A helical minibinder against a Vagococcus LexA family protein

A phenylalanine stood out from a loop at one edge of the site, offering a greasy ring to a binder. Beside it lay a shallow helical surface, hydrophobic in the middle and rimmed mostly with acidic side chains. The target was a LexA family protein from Vagococcus, possibly a single domain of it, and the binder had 71 residues. All structures and effects on binding described here were computed, not measured.

Target sequence: MNKANSEPTDKMVNVLEVISNFIDDEGYPPSIRDLCDLCFLKSTSAVHQYLDRLESRELIIRIPKVSRGLTITEKGKDILKQKNLASAENTN

Starting binder: MSLEELEEEIRHRALRRLEPIIRRILDEIVRELMPGLSEEERERIVESYAIKLQYSIYRAFRRAERARRAA

The predicted pose of the binder on its target:
């Protein structure tokens, strides 16, 4: 899935934001179960699909076979920065 | 089950049960306030607000849990 230079979907960005906030708050990345709970995803399969999409866009890096082996890349942080500027930081 | 495990289970089950309720309420509100949106656009707006609210609820649980541990 090579969509170089295309924007990620709104849902992909929402999932990425949850991952970022979780890491900032907790000091470790969310589990698959955490993402199901927080991102309105019906199943672990749906979570894996979104993580695959984020990874293919180089917005996250996953470490195979490592529990909670997930980090956000600089490109991923840039995407979230653009979202915050566009929305004028109206969130609490 | 430890108190920490109980708190985590309460949080997990609460978030799971809140998901459809939050989505339904926001969908109703957005339909009322923005009746001209396509279904796709409405779903994107509802989901964006829903995820933010769900995460705020998660934070509230975590703050209460951490306050108990610090006491």
């Amino acid at each position: 899935m090579n969509k170089a230079n295309s924007e990620p979907t709104d849902k992909m960005v929402n999932v990425l934001e949850v991952i970022s906030n979780f890491i900032d708050d907790e000091g470790y990345p969310p589990s698959i179960r955490d993402l199901c709970d927080l991102c309105f995803l019906k199943s672990t399969s749906a979570v894996h699909q979104y993580l695959d999409r984020l990874e293919s866009r180089e917005l996250i890096i996953r470490i195979p076979k490592v529990s909670r082996g997930l980090t956000i890349t600089e490109k991923g942080k840039d995407i979230l920065k653009q979202k915050n500027l566009a929305s004028a930081e109206n969130t609490n | 089950m430890s108190l920490e495990e109980l708190e985590e289970e309460i949080r997990h089950r609460a978030l799971r049960r809140l998901e459809p309720i939050i989505r339904r309420i926001l969908d109703e509100i957005v339909r009322e306030l923005m009746p001209g949106l396509s279904e796709e656009e409405r779903e994107r707006i509802v989901e964006s607000y829903a995820i933010k609210l769900q995460y705020s609820i998660y934070r509230a649980f975590r703050r209460a849990e951490r306050a108990r541990r610090a006491a």

The binder began with two helices against the site. The first passed the target's Arg33, Asp37 and that phenylalanine, Phe40. The second ran from the target's Asp10 and Lys11, across Leu38 and Phe22, to Asp25 and Glu26. Every edit was made in the binder, and each design was compared with the parent sequence, meaning the best one up to that point.

The predicted outcome of Glu9Arg, Ala50Ser and Lys52His together was a loss of engagement with the target. Arg9 gave up the salt bridge that the glutamate had made to the target's Arg33, and His52 reduced a salt bridge with the target's Glu17 to a hydrogen bond. Ser50 still lay against the target's Phe40. Weaker charge pairing may have been the cost, though no edit could be singled out.

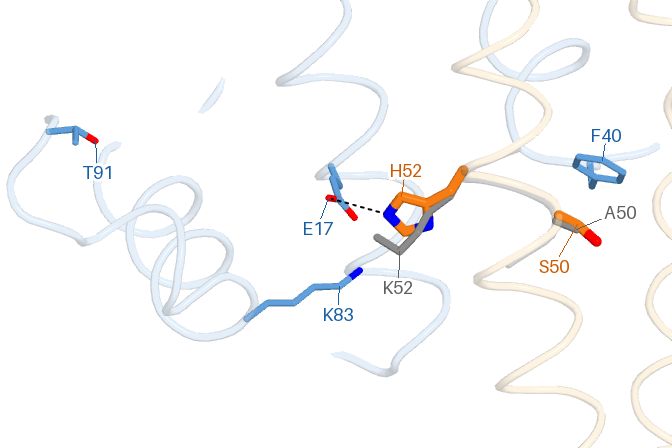
Lys52His and Ala50Ser near the target's Glu17, Phe40 and Lys83, with old side chains gray, new ones orange and target residues blue. The close-ups each come from a single predicted structure, whose polar contacts are dashed; the text goes by what most predictions agree on, which may be fewer bonds.

Ala50Ile, Ile51Ser and Arg62His rendered the binder far less potent in the prediction, with no reliable placement on the target. Ile51 had nestled against the target's Lys11, Asn14 and Cys39, and Arg62 had paired with its Glu26. Giving these up while adding bulk beside the target's Phe40 offered several possible causes.

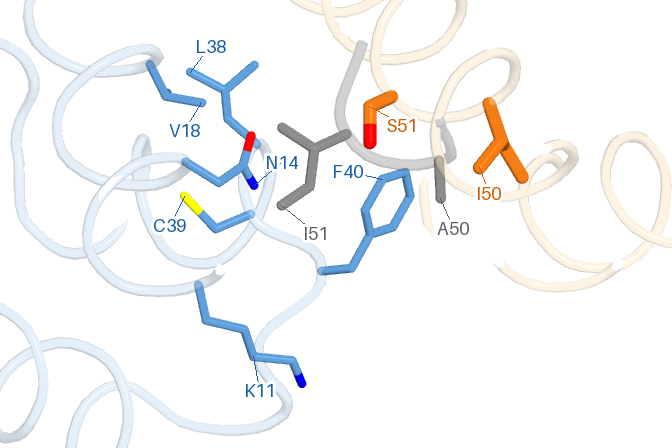
Ile51Ser and Ala50Ile beside the target's Lys11, Asn14, Cys39 and Phe40.

With Tyr55Asn alone, binding would probably be severely compromised. The tyrosine, midway along the second helix, had covered the target's Val18, Asn21, Phe22 and Leu38, and hydrogen-bonded to Asp25 and the backbone of Asn21 and Phe22. Asparagine reached only Leu38 of these. Apparently this patch called for a large ring with a polar tip.

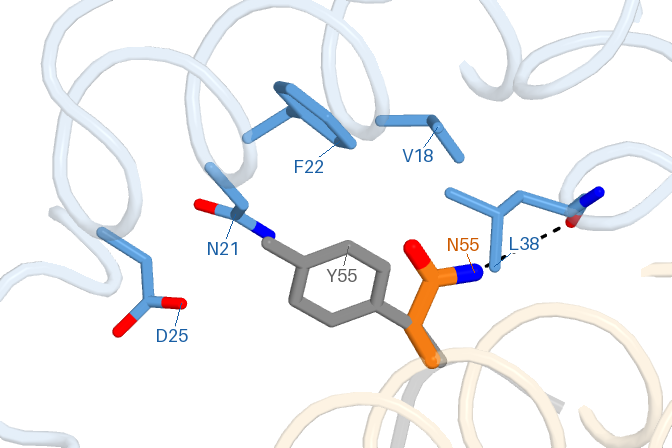
Tyr55Asn among the target's Val18, Asn21, Phe22, Asp25 and Leu38.

For Glu19Ala, in the first helix, the computed verdict was stabilizing for binding. Alanine kept the contact with the target's Phe40, and the binder's Ile51 now settled against that ring too. The glutamate had had no salt-bridge partner, so removing its charge from a hydrophobic contact plausibly helped. This design became the parent sequence.

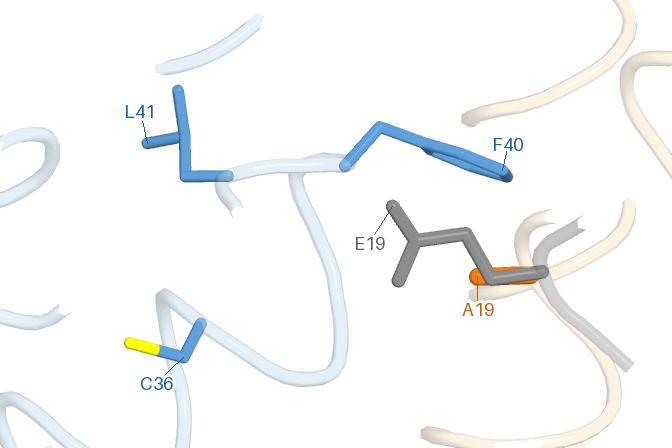
Glu19Ala next to the target's Cys36, Phe40 and Leu41.

The modelled result of Glu9Ala, Ile51Trp and Arg66Asn was a large loss, and no trustworthy complex emerged. Tryptophan may have been too big for the place Ile51 held between the target's Asn14 and Phe40. But the edits also removed salt bridges to the target's Arg33 and Glu26, so crowding was only one candidate.

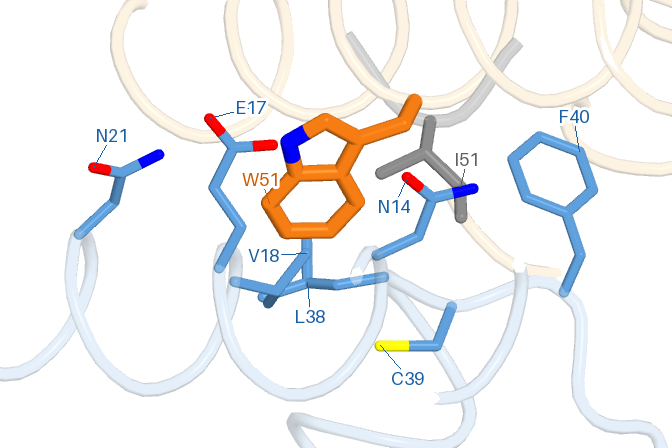
Ile51Trp, laid onto the parent's pose, near the target's Asn14, Leu38, Cys39 and Phe40.

Leu15Phe, Ala19Val and Glu47Trp were predicted to make the binder much less potent. Trp47 traded a salt bridge to the target's Lys11 for broad contact with its Lys11, Val15, Cys39, Phe40 and Tyr50. Phe15 added the target's Leu38, and Val19 stayed on Phe40, but the binder's Ile51 came off that ring. The extra bulk may have disturbed the fit even as it covered more surface.

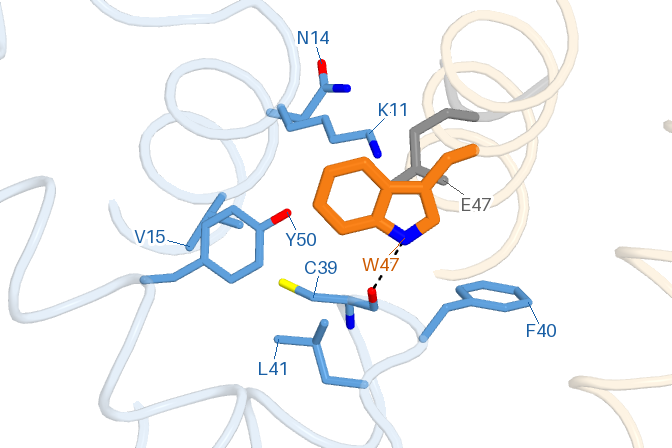
Glu47Trp against the target's Lys11, Val15, Cys39, Phe40 and Tyr50.

If Ala19Asp were made, binding would probably be badly compromised. Aspartate still touched the target's Phe40, so the contacts alone did not explain it. As with the original glutamate, the likely trouble was negative charge beside an aromatic ring and near the target's acidic Asp37.

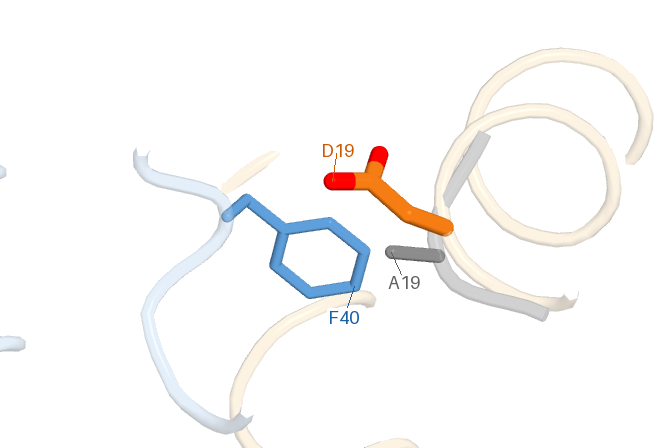
Ala19Asp beside the target's Phe40.

Arg23Lys was judged neutral for predicted binding. The arginine, in the first helix, had sat near the like charge of the target's Lys11, whereas lysine rested on the target's Phe40. Either long basic side chain seemed acceptable, and the parent sequence stayed as it was.

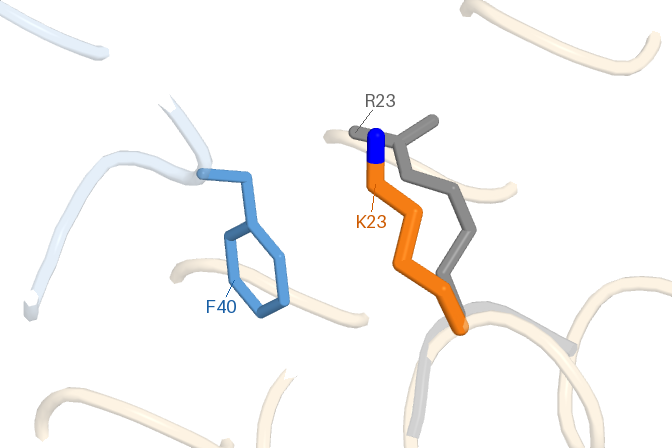
Arg23Lys with the target's Phe40.

The expected effect of Arg59Asn on engagement was a loss. Arginine had formed a salt bridge with the target's Asp25, which the shorter, neutral asparagine only grazed. The binder's Tyr55 also lost the target's Val18, and its Arg66 lost a hydrogen bond to the Asp25 backbone. Arg59 thus seemed to help seat this stretch of the second helix.

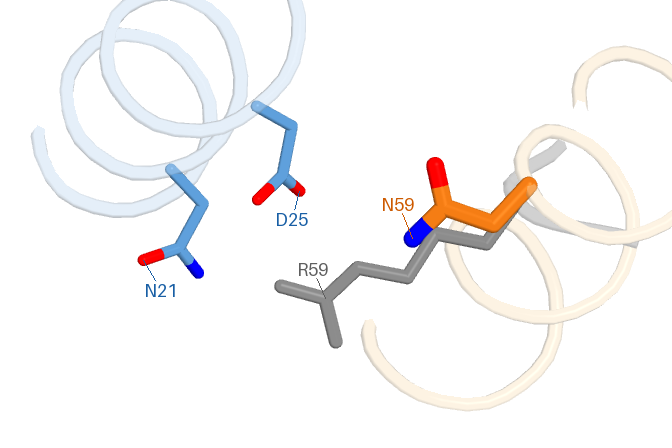
Arg59Asn near the target's Asn21 and Asp25.

Glu47Lys, Ala50Leu and Gln54Arg left the binder far less potent by computation, without a dependable binding position. Lys47 would have faced the target's Lys11 with a like charge, where there had been a salt bridge. Leu50 and Arg54 both enlarged side chains already lying against the target's Phe40. Repulsion, crowding or both could have been responsible.

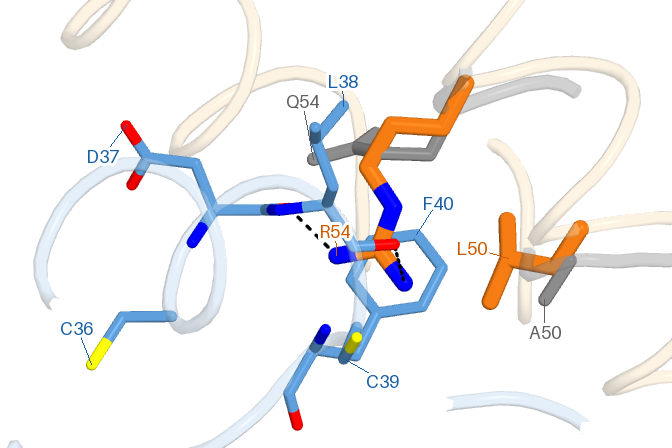
Gln54Arg and Ala50Leu by the target's Asp37, Leu38, Cys39 and Phe40.

With Glu9Leu, Ser48Asn and Arg66Val, binding would probably be compromised. Asn48 gained a hydrogen bond to the target's Asn14, but Leu9 and Val66 made no lasting contact. Gone were the salt bridges to the target's Arg33 and Glu26 and the hydrogen bond to its Asp25 backbone, which presumably outweighed the gain.

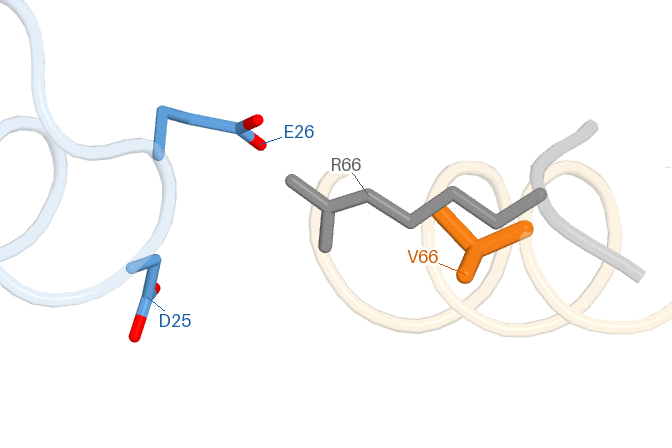
Arg66Val near the target's Asp25 and Glu26.

Glu9Thr, His12Leu and Glu47Val came out neutral for modelled binding and were not kept. Thr9 lost the target's Arg33, Leu12 gave up hydrogen bonds to its Arg33 and Asp37, and Val47 touched its Lys11 without a salt bridge. Meanwhile the binder's Arg16 formed a salt bridge with Asp37, perhaps compensating. The charge pairs at binder positions 9 and 47 therefore looked dispensable, at least in this combination.

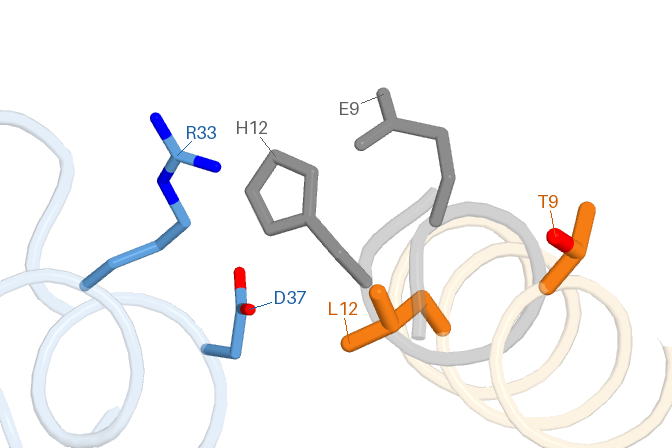
His12Leu and Glu9Thr opposite the target's Arg33 and Asp37.

The predicted outcome of Ala19Gln, Tyr49Leu and Tyr58His was an improvement. Gln19 kept the target's Phe40 and added hydrogen bonds to the backbone of its Cys36 and Asp37; unlike an acid, an amide can donate to backbone carbonyls. The binder's Arg16 also engaged the target's Asp37 and the backbone of Cys36 and Leu41. His58 stayed on the target's Phe22 and Leu38 but lost tyrosine's hydrogen bond to Glu26, and position 49 had no regular contact before or after. The backbone bonds were an attractive explanation, though no edit was isolated. All three passed into the parent sequence.

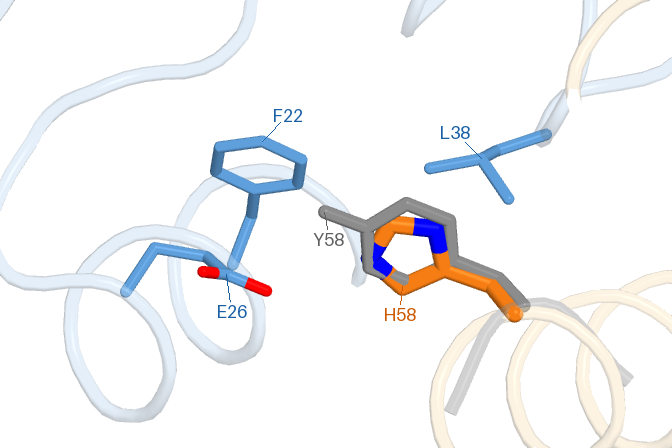
Tyr58His against the target's Phe22, Glu26 and Leu38.

Arg23Glu, Met34Glu and Gln54Met made the binder neither more nor less potent in the model, and were not carried forward. Met54 preserved the packing on the target's Leu38 and Phe40 without glutamine's hydrogen bond to the Asp37 backbone. Glu23 leaned on Phe40, which arginine had only brushed, so an acid was tolerated on that side of the ring. Position 34, in the binder's loop, remained clear of the target.

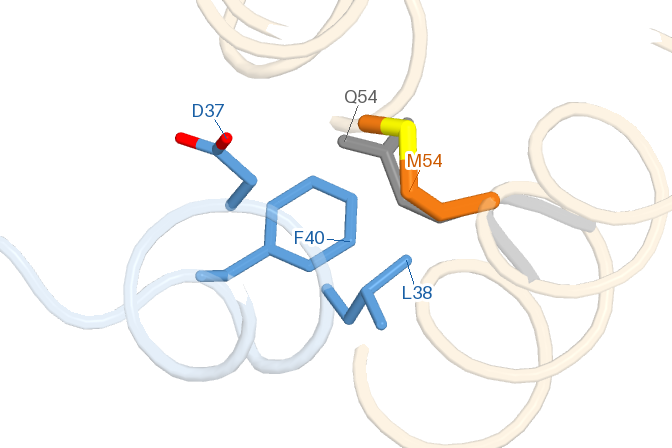
Gln54Met beside the target's Asp37, Leu38 and Phe40.

If Glu47Asp, Tyr55Val and Arg59His were made, binding would probably be greatly weakened. Val55 scarcely reached the target's Leu38 and lost the rest of the tyrosine's contacts. His59 held the target's Asp25 by a hydrogen bond in place of a salt bridge, and Asp47 no longer paired with its Lys11. This agreed with the single edits at positions 55 and 59, although the shares of the loss were unknown.

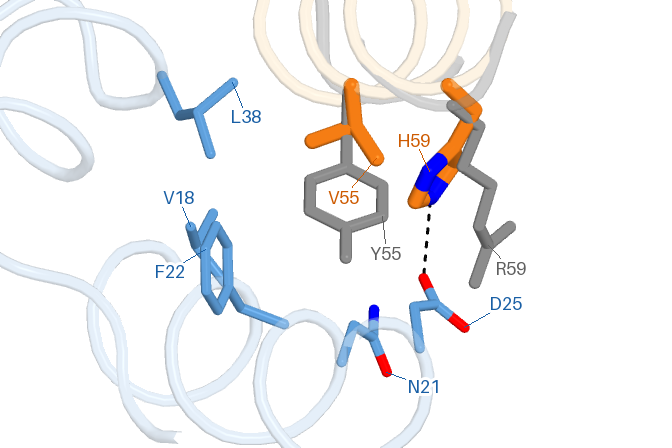
Tyr55Val and Arg59His facing the target's Val18, Asn21, Phe22, Asp25 and Leu38.

The computed verdict on Gln54Ser was neutral, and the parent sequence stood. Serine touched the target's Phe40 but lost its Leu38 and the Asp37 backbone, while the binder's His12 and Arg16 shed some contacts. Together with the methionine variant, this suggested that the glutamine's hydrogen bond contributed little.

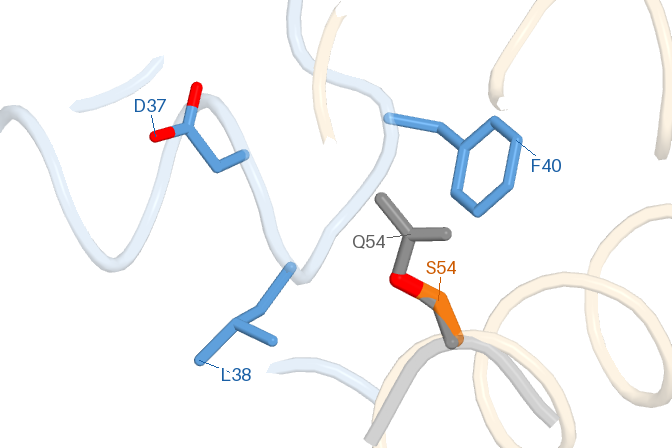
Gln54Ser near the target's Asp37, Leu38 and Phe40.

For predicted engagement, His12Tyr was a large loss. Histidine had lain against the target's Arg33, Asp34 and Asp37, hydrogen-bonding to Asp37. Tyrosine kept Arg33 and bonded to Asp34 instead, and the binder's Leu15 and Arg16 both came away from Asp37. Since leucine had been tolerated here in an earlier combination, the larger ring probably displaced its neighbors.

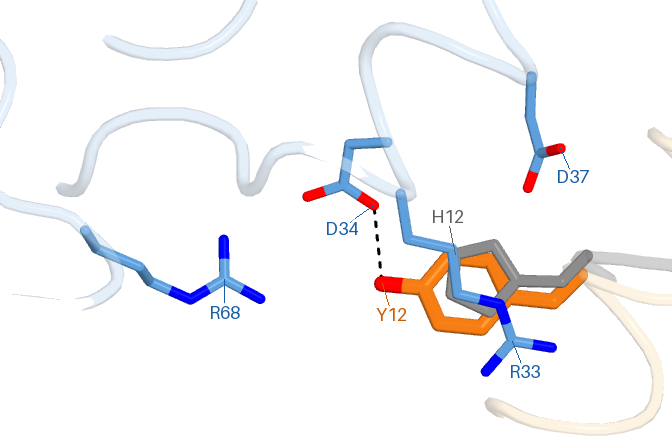
His12Tyr among the target's Arg33, Asp34 and Asp37.

Ser48Asn, on its own, left the binder's predicted potency about the same and was not kept. Serine had skimmed the target's Asn14, and asparagine skimmed both that residue and Lys83, without the hydrogen bond seen earlier. This position in the second helix seemed too peripheral to matter much.

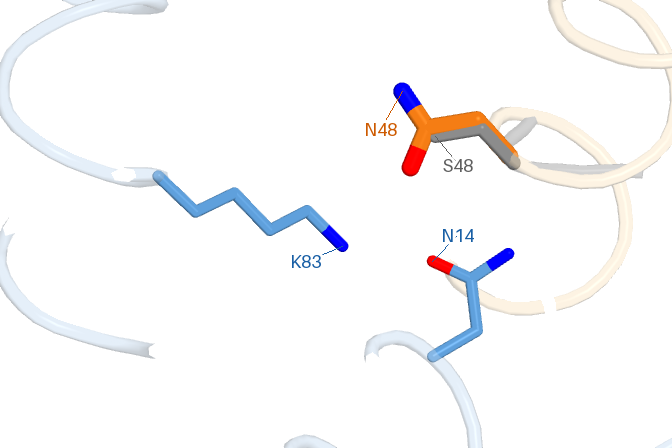
Ser48Asn near the target's Asn14 and Lys83.

With Arg16Met, Arg59Met and Arg62Tyr, binding would probably be severely compromised, and the binder could not be placed with confidence. Arg16 had bonded to the backbone of the target's Cys36 and Leu41, while Arg59 and Arg62 had paired with its Asp25 and Glu26. Removing so much positive charge opposite an acidic surface was a likely cause, though the edits could not be separated.

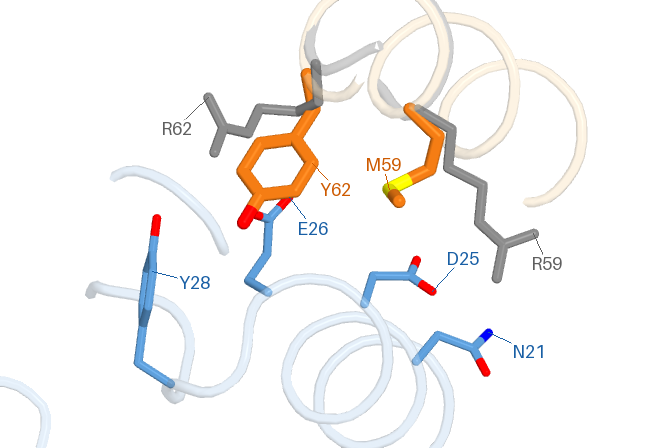
Arg62Tyr and Arg59Met, laid onto the parent's pose, near the target's Asn21, Asp25, Glu26 and Tyr28.

The best design overall differed from the start by Glu19Gln, reached by way of alanine, together with Tyr49Leu and Tyr58His. It was predicted to bind far better than the starting binder, with a confidently modelled interface.

Final binder: MSLEELEEEIRHRALRRLQPIIRRILDEIVRELMPGLSEEERERIVESLAIKLQYSIHRAFRRAERARRAA

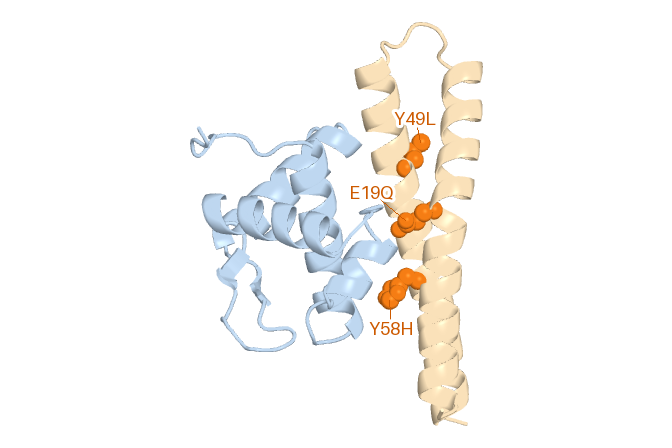
The whole final complex, with the target pale blue, the binder pale orange and side chains that differ from the start as orange spheres.

On this target, the predictions favored a tyrosine at binder position 55, spanning the target's Val18, Asn21, Phe22 and Leu38, with histidine or tyrosine beside it at 58. They favored arginines facing the target's Asp25 and Glu26, most clearly at 59, with those at 62 and 66 supported only by combined edits. Around the target's Phe40 they favored an uncharged residue at binder position 19, with glutamine and the nearby Arg16 able to bond to the target's backbone. The binder's Ala50 and Ile51 seemed worth keeping beside that ring, though neither was tested alone, and His12 suited the target's Asp37.

Binder positions 23, 48 and 54 accepted some substitutions, and the salt bridges from 9 and 47 appeared negotiable. The predictions argued against an acid at 19, a tyrosine at 12, a small side chain at 55 and the removal of positive charge opposite the target's acidic rim. Less certainly, they also discouraged adding bulk around the target's Phe40.